# Nanobody substitutions against a Paenibacillus FeS cluster biogenesis domain-containing protein

Target sequence: MFITFSASAARKLEPYLADGSAKLKLLHDTDRGCGMSGVPTLRLIGEPTGNDRQASGDPFTFYYEPWQEVFYEDNLRVDYNETEGSFSLRGDSQIYTSHLRFIDRVM

Starting nanobody binder, numbered sequentially: QLQLVESGGGLVQAGGSLRLSCTASGSSFWMGWFRQGPGKEREFVASIVVSTGTTYYVDSVKGRFTISRDNAKNTLYLQMNSLKSEDTAVYYCAAATRVGGRTVDHWGKGTRVTVSS

Modelled complex:
Amino acid sequence: MFITFSASAARKLEPYLADGSAKLKLLHDTDRGCGMSGVPTLRLIGEPTGNDRQASGDPFTFYYEPWQEVFYEDNLRVDYNETEGSFSLRGDSQIYTSHLRFIDRVM
Amino acid sequence: QLQLVESGGGLVQAGGSLRLSCTASGSSFWMGWFRQGPGKEREFVASIVVSTGTTYYVDSVKGRFTISRDNAKNTLYLQMNSLKSEDTAVYYCAAATRVGGRTVDHWGKGTRVTVSS
């Protein structure tokens, strides 16, 4: 899995990641939905666990849990819509969400 | 609409074993087990990719739990060995049926596992 961050997305995320104290994680948040489906979420974490796999991205590395890999294409793009103030997630063949949740509290 | 029916939960002593079953009424490309312990968030336990047989496990169950599937019966299993009190939870069967949806889209009602010390 690889994420390309757009220039606007990178500018939005850089202040959170600049000092290296927080790491970026893509997760399939099953706790938020109606209990029936998960929602793609971008979250800050402090330390990855043994359940987290590191993945490459441009310009940021990120973490994910390996069981989720089947749900995503190999090459992903995160964009930030400055007008709406929201992130989006897409691959080469589809848009996953135009409202990618971002949780800026370190867990 | 896909239906998932779990069975095999119960009360067991620490160090014991249980086998959970989940029968699916139709096809899926991914199946898995989640659990929710008292006062905890739902967590991933194990999964299998139906076409490849590729498995994943949360670290806390590796070497103790084994996920498997009988393709002919559309039945998912979780063999739980060397059970610990921290394994006490409601265990949920989960499935993903829509490749374009990119998500877990079906859940069972859960089966309760209680591990006594």
């Amino acid at each position: 899995m690889f994420i390309t961050f757009s220039a606007s997305a990178a500018r939005k995320l850089e202040p959170y990641l600049a000092d290296g104290s927080a790491k970026l994680k893509l997760l399939h948040d099953t706790d938020r939905g109606c209990g029936m489906s998960g929602v793609p979420t971008l979250r800050l974490i402090g330390e990855p666990t043994g359940n987290d796999r590191q993945a490459s991205g441009d310009p940021f590395t990120f973490y994910y849990e390996p069981w989720q890999e089947v749900f995503y294409e190999d090459n992903l793009r995160v964009d930030y819509n400055e007008t709406e103030g929201s992130f989006s997630l897409r691959g080469d063949s589809q848009i996953y969400t135009s409202h990618l949740r971002f949780i800026d509290r370190v867990m | 609409q896909l239906q998932l029916v779990e069975s095999g939960g119960g009360l067991v002593q620490a160090g014991g074993s249980l086998r959970l079953s989940c029968t699916a009424s139709g096809s899926s490309f991914w199946m898995g087990w989640f659990r929710q312990g008292p006062g905890k968030e739902r967590e991933f336990v194990a999964s299998i990719v139906v076409s490849t047989g590729t498995t994943y496990y949360v670290d806390s169950v590796k070497g103790r739990f084994t996920i498997s599937r009988d393709n002919a019966k559309n039945t998912l299993y979780l063999q739980m060995n060397s059970l610990k009190s921290e394994d006490t939870a409601v265990y949920y069967c989960a499935a993903a049926t829509r490749v374009g949806g990119r998500t877990v889209d079906h859940w069972g009602k859960g089966t309760r596992v209680t591990v006594s010390s």

All structures and outcomes here were predicted by computation, and none was measured.

## 1. Val104Gln

The complex with the binder bearing Val104Gln was predicted to be tighter than with the starting design, so this candidate became the reference. Val104 had rested against target Phe71, whereas Gln104 found no lasting partner.

The gain may have come from an accompanying shift in pose. Binder Arg98 hydrogen-bonded to the target's Val70 backbone, binder Trp30 reached target Met36, and binder Glu41 left the like-charged target Asp31. Binder Thr103 lost its hydrogen bond to target His28 but met target Phe71, which binder Ala96 no longer touched.

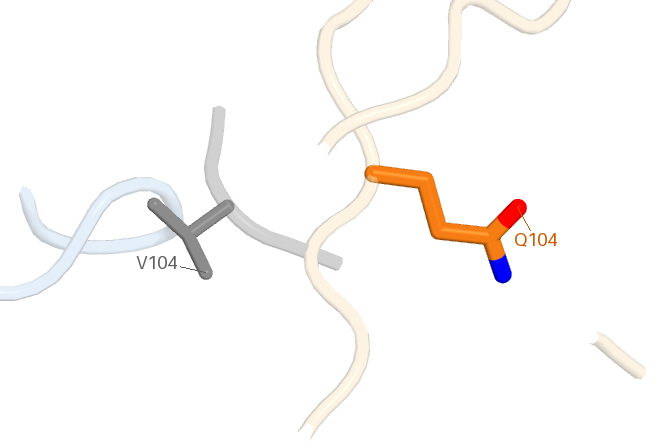
Val104Gln, with the old binder laid onto the new pose, the old side chain gray and the new one orange; target residues, blue in close-ups, are too distant to appear. Each close-up shows one of several predicted models, with close polar atoms joined by dashes; the text counts only contacts that most of the models share.

## 2. Phe29Tyr and Ser47Lys

With Phe29Tyr and Ser47Lys, the complex was expected to form far less readily, and both were dropped. Phe29 had lain against target Val70 and Phe71, while Ser47 grazed target Trp67. No reliable pose emerged. An added hydroxyl or a long, charged side chain might suit this nonpolar patch poorly, but their effects could not be separated.

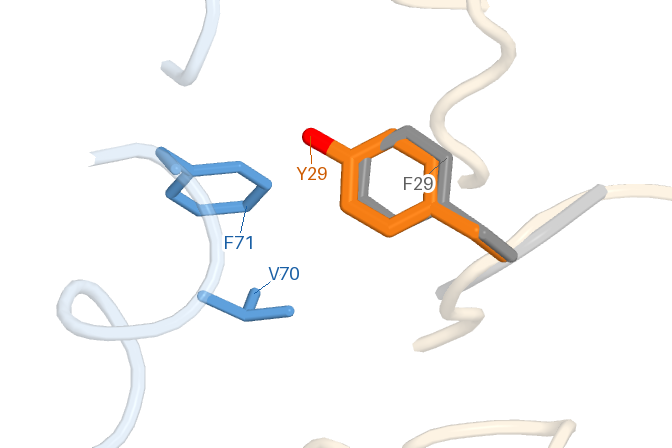
Phe29Tyr, laid onto the earlier design's pose, with target Val70 and Phe71.

## 3. Arg102Leu and Asp105Phe

The prediction was that Arg102Leu and Asp105Phe strengthened binding, and both entered the reference. Arg102 had only skimmed target Gln94 and Tyr96, whereas Leu102 settled against Tyr96. Asp105 had touched target Met36 and hydrogen-bonded to target Ser37. Phe105 gave up that bond but spread across target His28, Thr30, Ser37, Trp67 and Phe71, a largely aromatic site that plausibly suited a ring. Binder Trp107 also gained contact with target Thr30, while binder Trp30 left target Met36 and Val70.

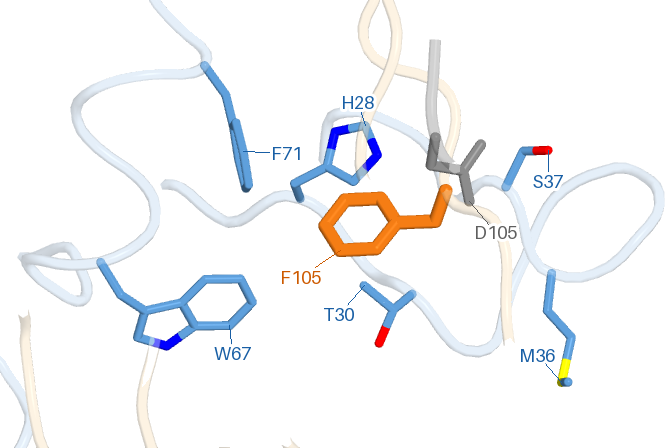
Asp105Phe with target His28, Thr30, Met36, Ser37, Trp67 and Phe71.

## 4. Gly101Leu

The binder was modified through Gly101Leu, and its computed affinity fell, so glycine stayed. The Gly101 backbone had hydrogen-bonded to target Gln94. Leucine merely leaned on that residue, and binder Leu102 lost target Tyr96. Glycine's flexibility may have allowed a loop shape that served both contacts.

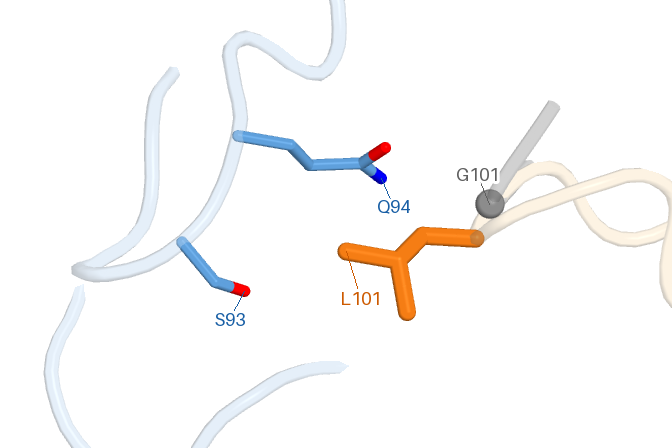
Gly101Leu with target Ser93 and Gln94.

## 5. Tyr56Phe and Leu102His

The complex bearing Tyr56Phe and Leu102His was modelled as far looser than the reference, and neither was kept. Phe56 lacked tyrosine's hydroxyl but still sat against target Pro66 and Trp67. The more polar His102 only brushed target Gln94, Ile95 and Tyr96, giving up leucine's closer fit to Tyr96. Either substitution could have been responsible.

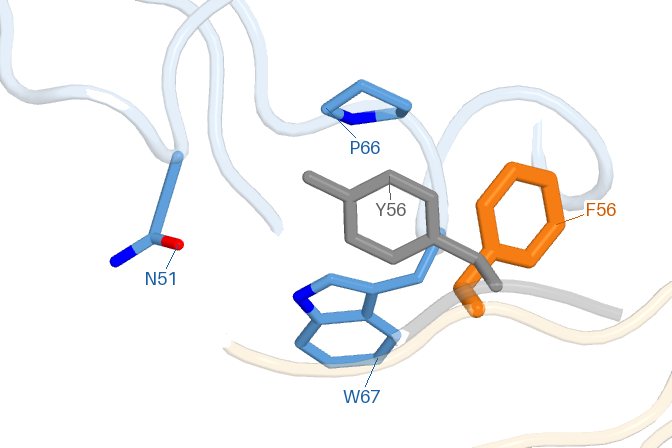
Tyr56Phe with target Asn51, Pro66 and Trp67.

## 6. Tyr56Met

After Tyr56Met, the complex was predicted to form far less readily, and tyrosine remained. Methionine touched target Pro66 and Trp67 as tyrosine had, so the contacts did not explain the loss.

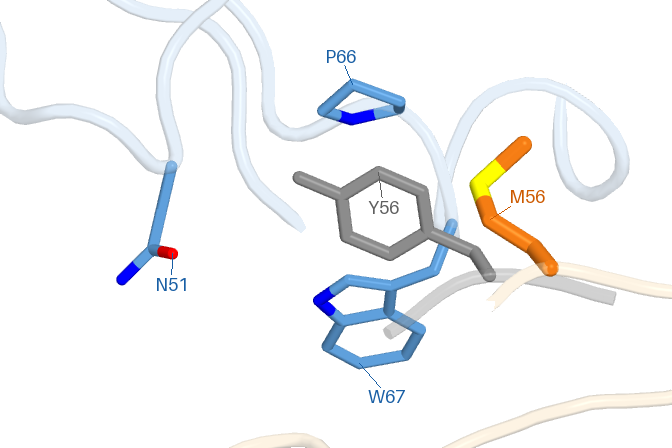
Tyr56Met with target Asn51, Pro66 and Trp67.

## 7. Thr103Gln

The expectation was that Thr103Gln weakened binding, and the reference stood. Thr103 had nestled against target His28 and Phe71. Gln103 left His28 but kept Phe71 and hydrogen-bonded to its backbone. Meanwhile binder Leu102 lost target Tyr96 and binder Phe105 lost target Trp67, suggesting that the longer side chain unsettled its neighbours.

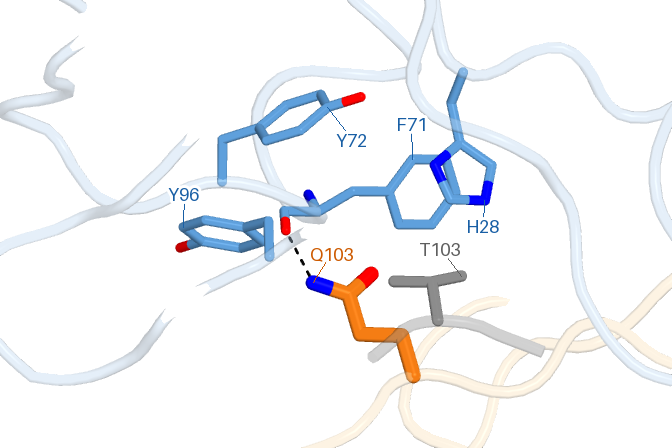
Thr103Gln with target His28, Phe71, Tyr72 and Tyr96.

## 8. Thr103Glu

When the binder was altered by Thr103Glu, its predicted affinity dropped, and the candidate was set aside. Glu103 stayed against target Phe71, hydrogen-bonded to target His28 and used its backbone to bond to target Ser37. As with glutamine, binder Leu102 and Phe105 lost target Tyr96 and Trp67, respectively. Binder Arg98 also lost its bond to target Val70. The new contacts apparently did not repay these losses.

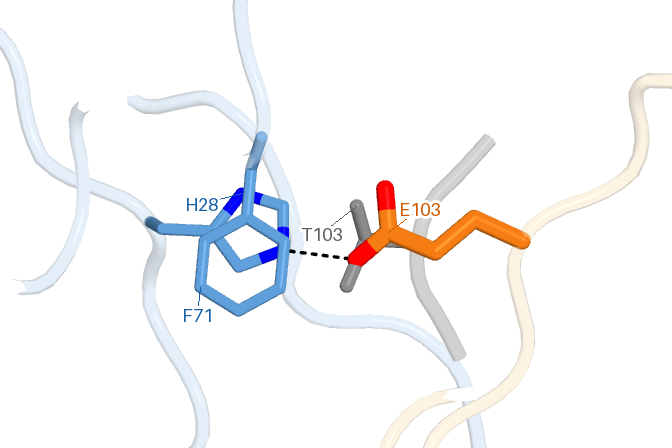
Thr103Glu with target His28 and Phe71.

## 9. Phe105Asp

The binder bearing Phe105Asp formed a looser computed complex than the reference, so phenylalanine was retained. Asp105 hydrogen-bonded to target His28 and the target's Gly38 backbone but gave up target Thr30, Trp67 and Phe71. Binder Leu102 lost target Tyr96 as well. By reversing just one substitution from candidate 3, this comparison indicated that Phe105 mattered in itself.

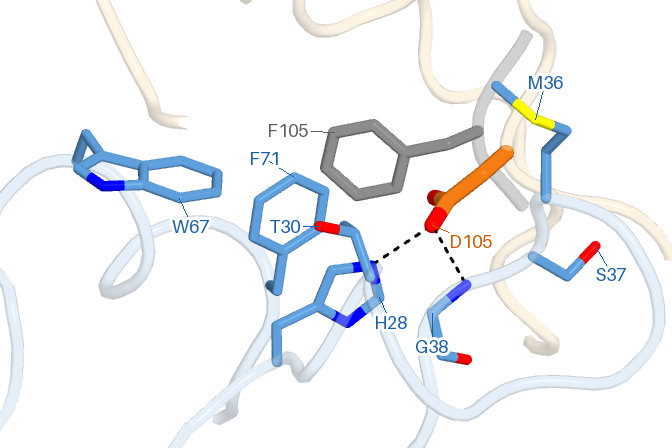
Phe105Asp with target His28, Thr30, Ser37, Gly38, Trp67 and Phe71.

## 10. Phe105His

With Phe105His, the complex was expected to form less readily, and the reference was unchanged. Histidine preserved much of the ring's footprint and added a hydrogen bond to target His28 and a main-chain one with target Met36. However, it missed target Trp67, and binder Leu102 came off target Tyr96. A larger, nonpolar ring seemed to be worth more here than hydrogen bonds.

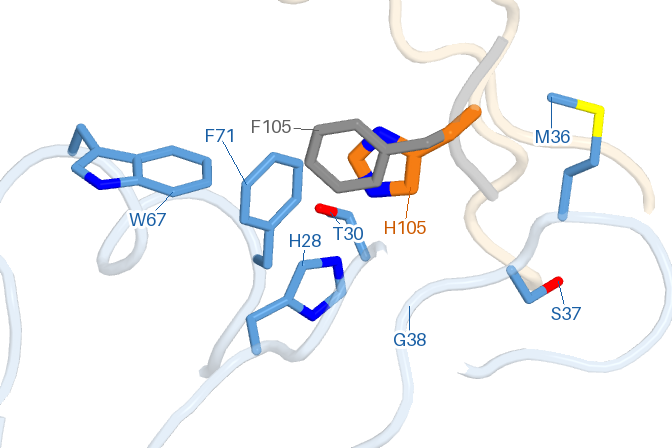
Phe105His with target His28, Thr30, Met36, Ser37, Trp67 and Phe71.

## 11. Ser47Lys and Val49Ile

The prediction was that Ser47Lys with Val49Ile greatly weakened binding, and both were discarded. Ser47 had lightly touched target Trp67, and Val49 had rested on target Val70. As with candidate 2, the binder could not be placed with confidence. The shared lysine was the likeliest cause, perhaps being too bulky and charged beside Trp67, though it was never tested alone.

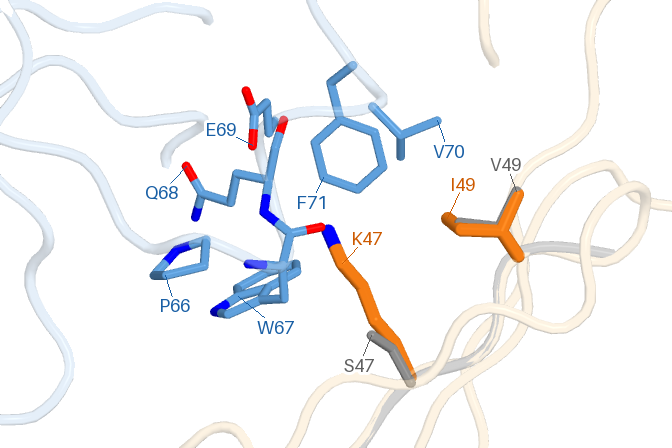
Ser47Lys and Val49Ile, laid onto the earlier design's pose, with target Pro66 through Phe71.

## 12. Thr103Ala

The binder was modified through Thr103Ala, and its computed affinity rose, making this candidate the reference. Alanine kept threonine's contact with target Phe71 and now hydrogen-bonded to target His28 through its own backbone. Binder Phe105 also gained a bond between its backbone and that of target Ser37. The smaller side chain probably let the loop sit closer.

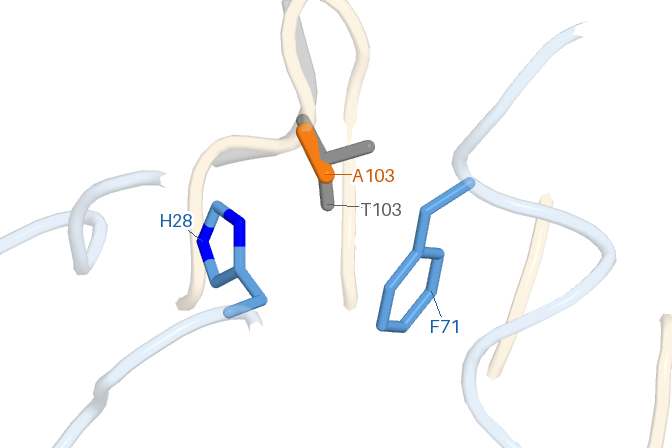
Thr103Ala with target His28 and Phe71.

## 13. Val49Trp

The complex bearing Val49Trp was predicted to be far looser than the reference, so valine stayed. Tryptophan still touched target Val70, but the pose moved. Despite some new contacts elsewhere, binder Phe29 and Trp30 lost target Phe71, and binder Tyr56 lost target Trp67. The bulky indole may have levered these aromatic residues apart.

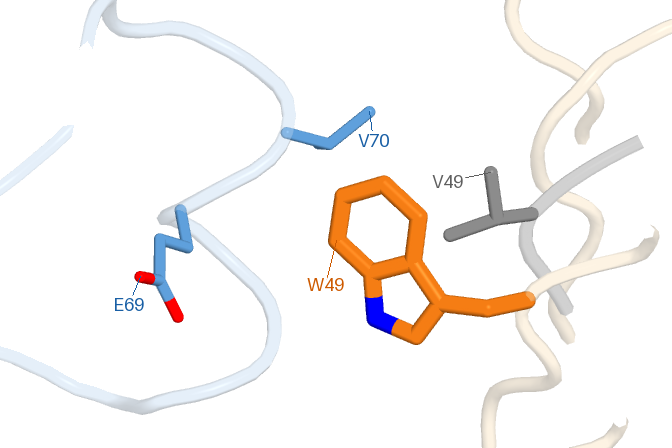
Val49Trp with target Glu69 and Val70.

## 14. Ala103Ile and Phe105Asp

After Ala103Ile and Phe105Asp, the complex was expected to form far less readily, and neither was adopted. Ile103 lay against target His28 and Phe71 without alanine's backbone hydrogen bond. Asp105 bonded to target His28 and kept target Thr30, but surrendered target Ser37, Trp67 and Phe71. Binder Leu102 also lost target Pro40. Weaker backbone anchoring and reduced aromatic contact could both have contributed.

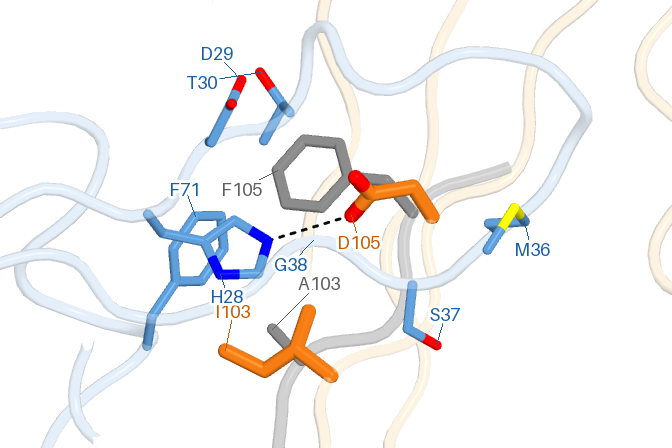
Ala103Ile and Phe105Asp with target His28, Thr30, Ser37 and Phe71.

## 15. Tyr56Arg

The expectation was that Tyr56Arg left binding about unchanged, and the reference kept tyrosine. Arginine maintained contact with target Pro66 and Trp67 and formed a salt bridge with target Glu69. It also approached the positively charged target Arg53, so attraction and repulsion may have cancelled.

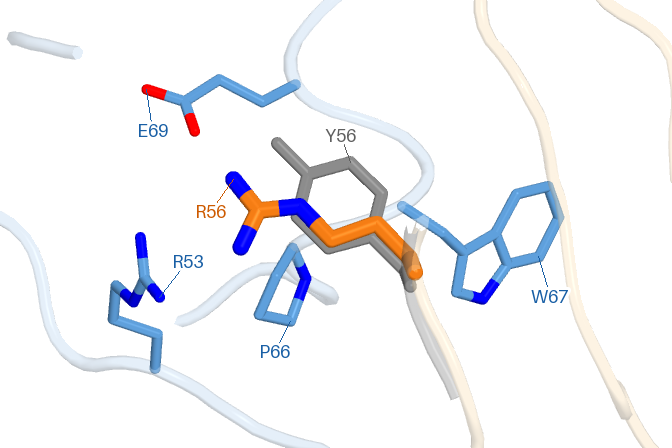
Tyr56Arg with target Arg53, Pro66, Trp67 and Glu69.

## 16. Phe105Asp in the Ala103 background

When the binder was altered by Phe105Asp alone, its predicted affinity fell, and Phe105 stayed. Aspartate bonded to target His28 and the target's Gly38 backbone, but the ring's broad contacts and the main-chain bond with target Ser37 disappeared. Binder Ala103 lost its bond to His28, and binder Leu102 left target Pro40, suggesting that Phe105 helped position the whole loop.

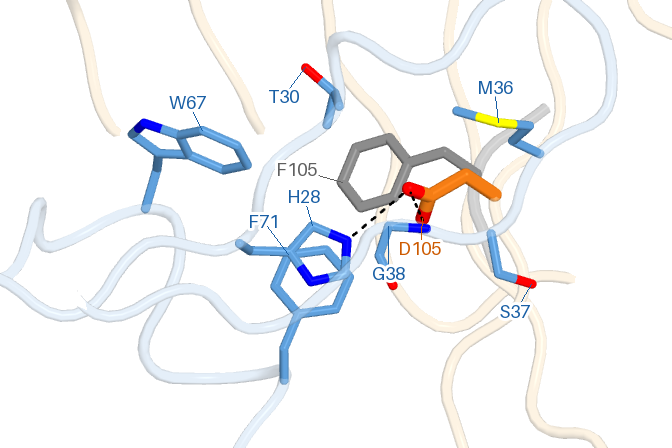
Phe105Asp with target His28, Thr30, Ser37, Gly38, Trp67 and Phe71.

## 17. Ala103Phe and Phe105Asp

The complex bearing Ala103Phe and Phe105Asp was modelled as far looser, and the reference held. Phe103 touched target His28 and Phe71 but lacked alanine's backbone bond. Asp105 bonded to His28 while losing target Thr30, Trp67 and Phe71, and binder Leu102 again left target Pro40. Both this candidate and candidate 14 fell further than Phe105Asp alone, implying an added cost for bulk at position 103.

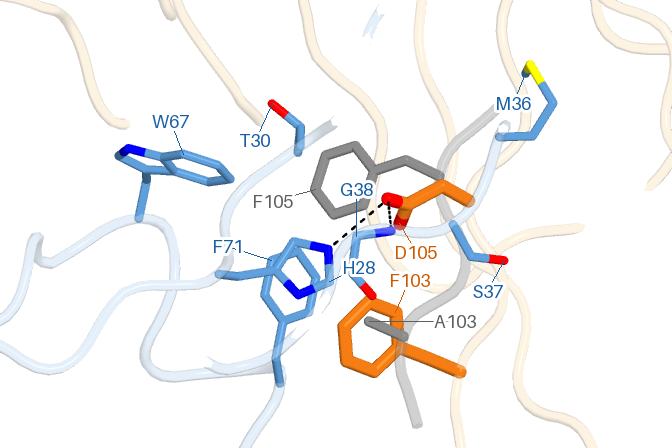
Ala103Phe and Phe105Asp with target His28, Thr30, Ser37, Trp67 and Phe71.

## The final design and what the target favoured

The best design was candidate 12, carrying Arg102Leu, Thr103Ala, Val104Gln and Asp105Phe. It was predicted to bind far better than the starting nanobody, with a confidently modelled interface.

Final sequence: QLQLVESGGGLVQAGGSLRLSCTASGSSFWMGWFRQGPGKEREFVASIVVSTGTTYYVDSVKGRFTISRDNAKNTLYLQMNSLKSEDTAVYYCAAATRVGGLAQFHWGKGTRVTVSS

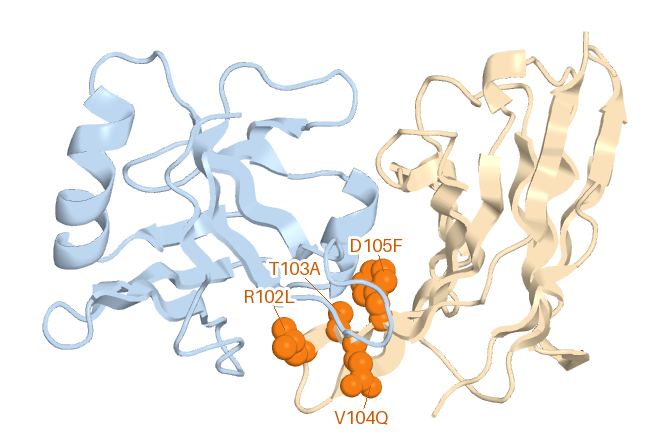
The whole final complex, with the target pale blue, the binder pale orange and the side chains that differ from the start as orange spheres.

The predictions favoured a binder that covered the target's nonpolar Pro66, Trp67, Val70 and Phe71, here using Phe29, Trp30, Phe34, Phe44, Val49 and Tyr56. Binder Arg42 and Arg98 added hydrogen bonds to the target backbone at Thr30 and Val70, respectively.

In the binder's loop, they favoured flexible glycine at 101, small alanine at 103 and a nonpolar ring at 105, linking target His28, Thr30 and Ser37 to Trp67 and Phe71. Glutamine at 104, which ended up against target Ser37, was preferred to valine. Leucine at 102 fitted target Pro40 and Tyr96, although its own contribution was never isolated. Binder position 56 accepted tyrosine or arginine but not methionine, perhaps because it needed a large side chain with a polar tip.

The predictions disfavoured tryptophan at binder position 49, leucine at 101, larger side chains at 103, aspartate or histidine at 105, and probably lysine at 47. New hydrogen bonds from 103 or 105 did not pay when they came at the expense of the loop's nonpolar contacts.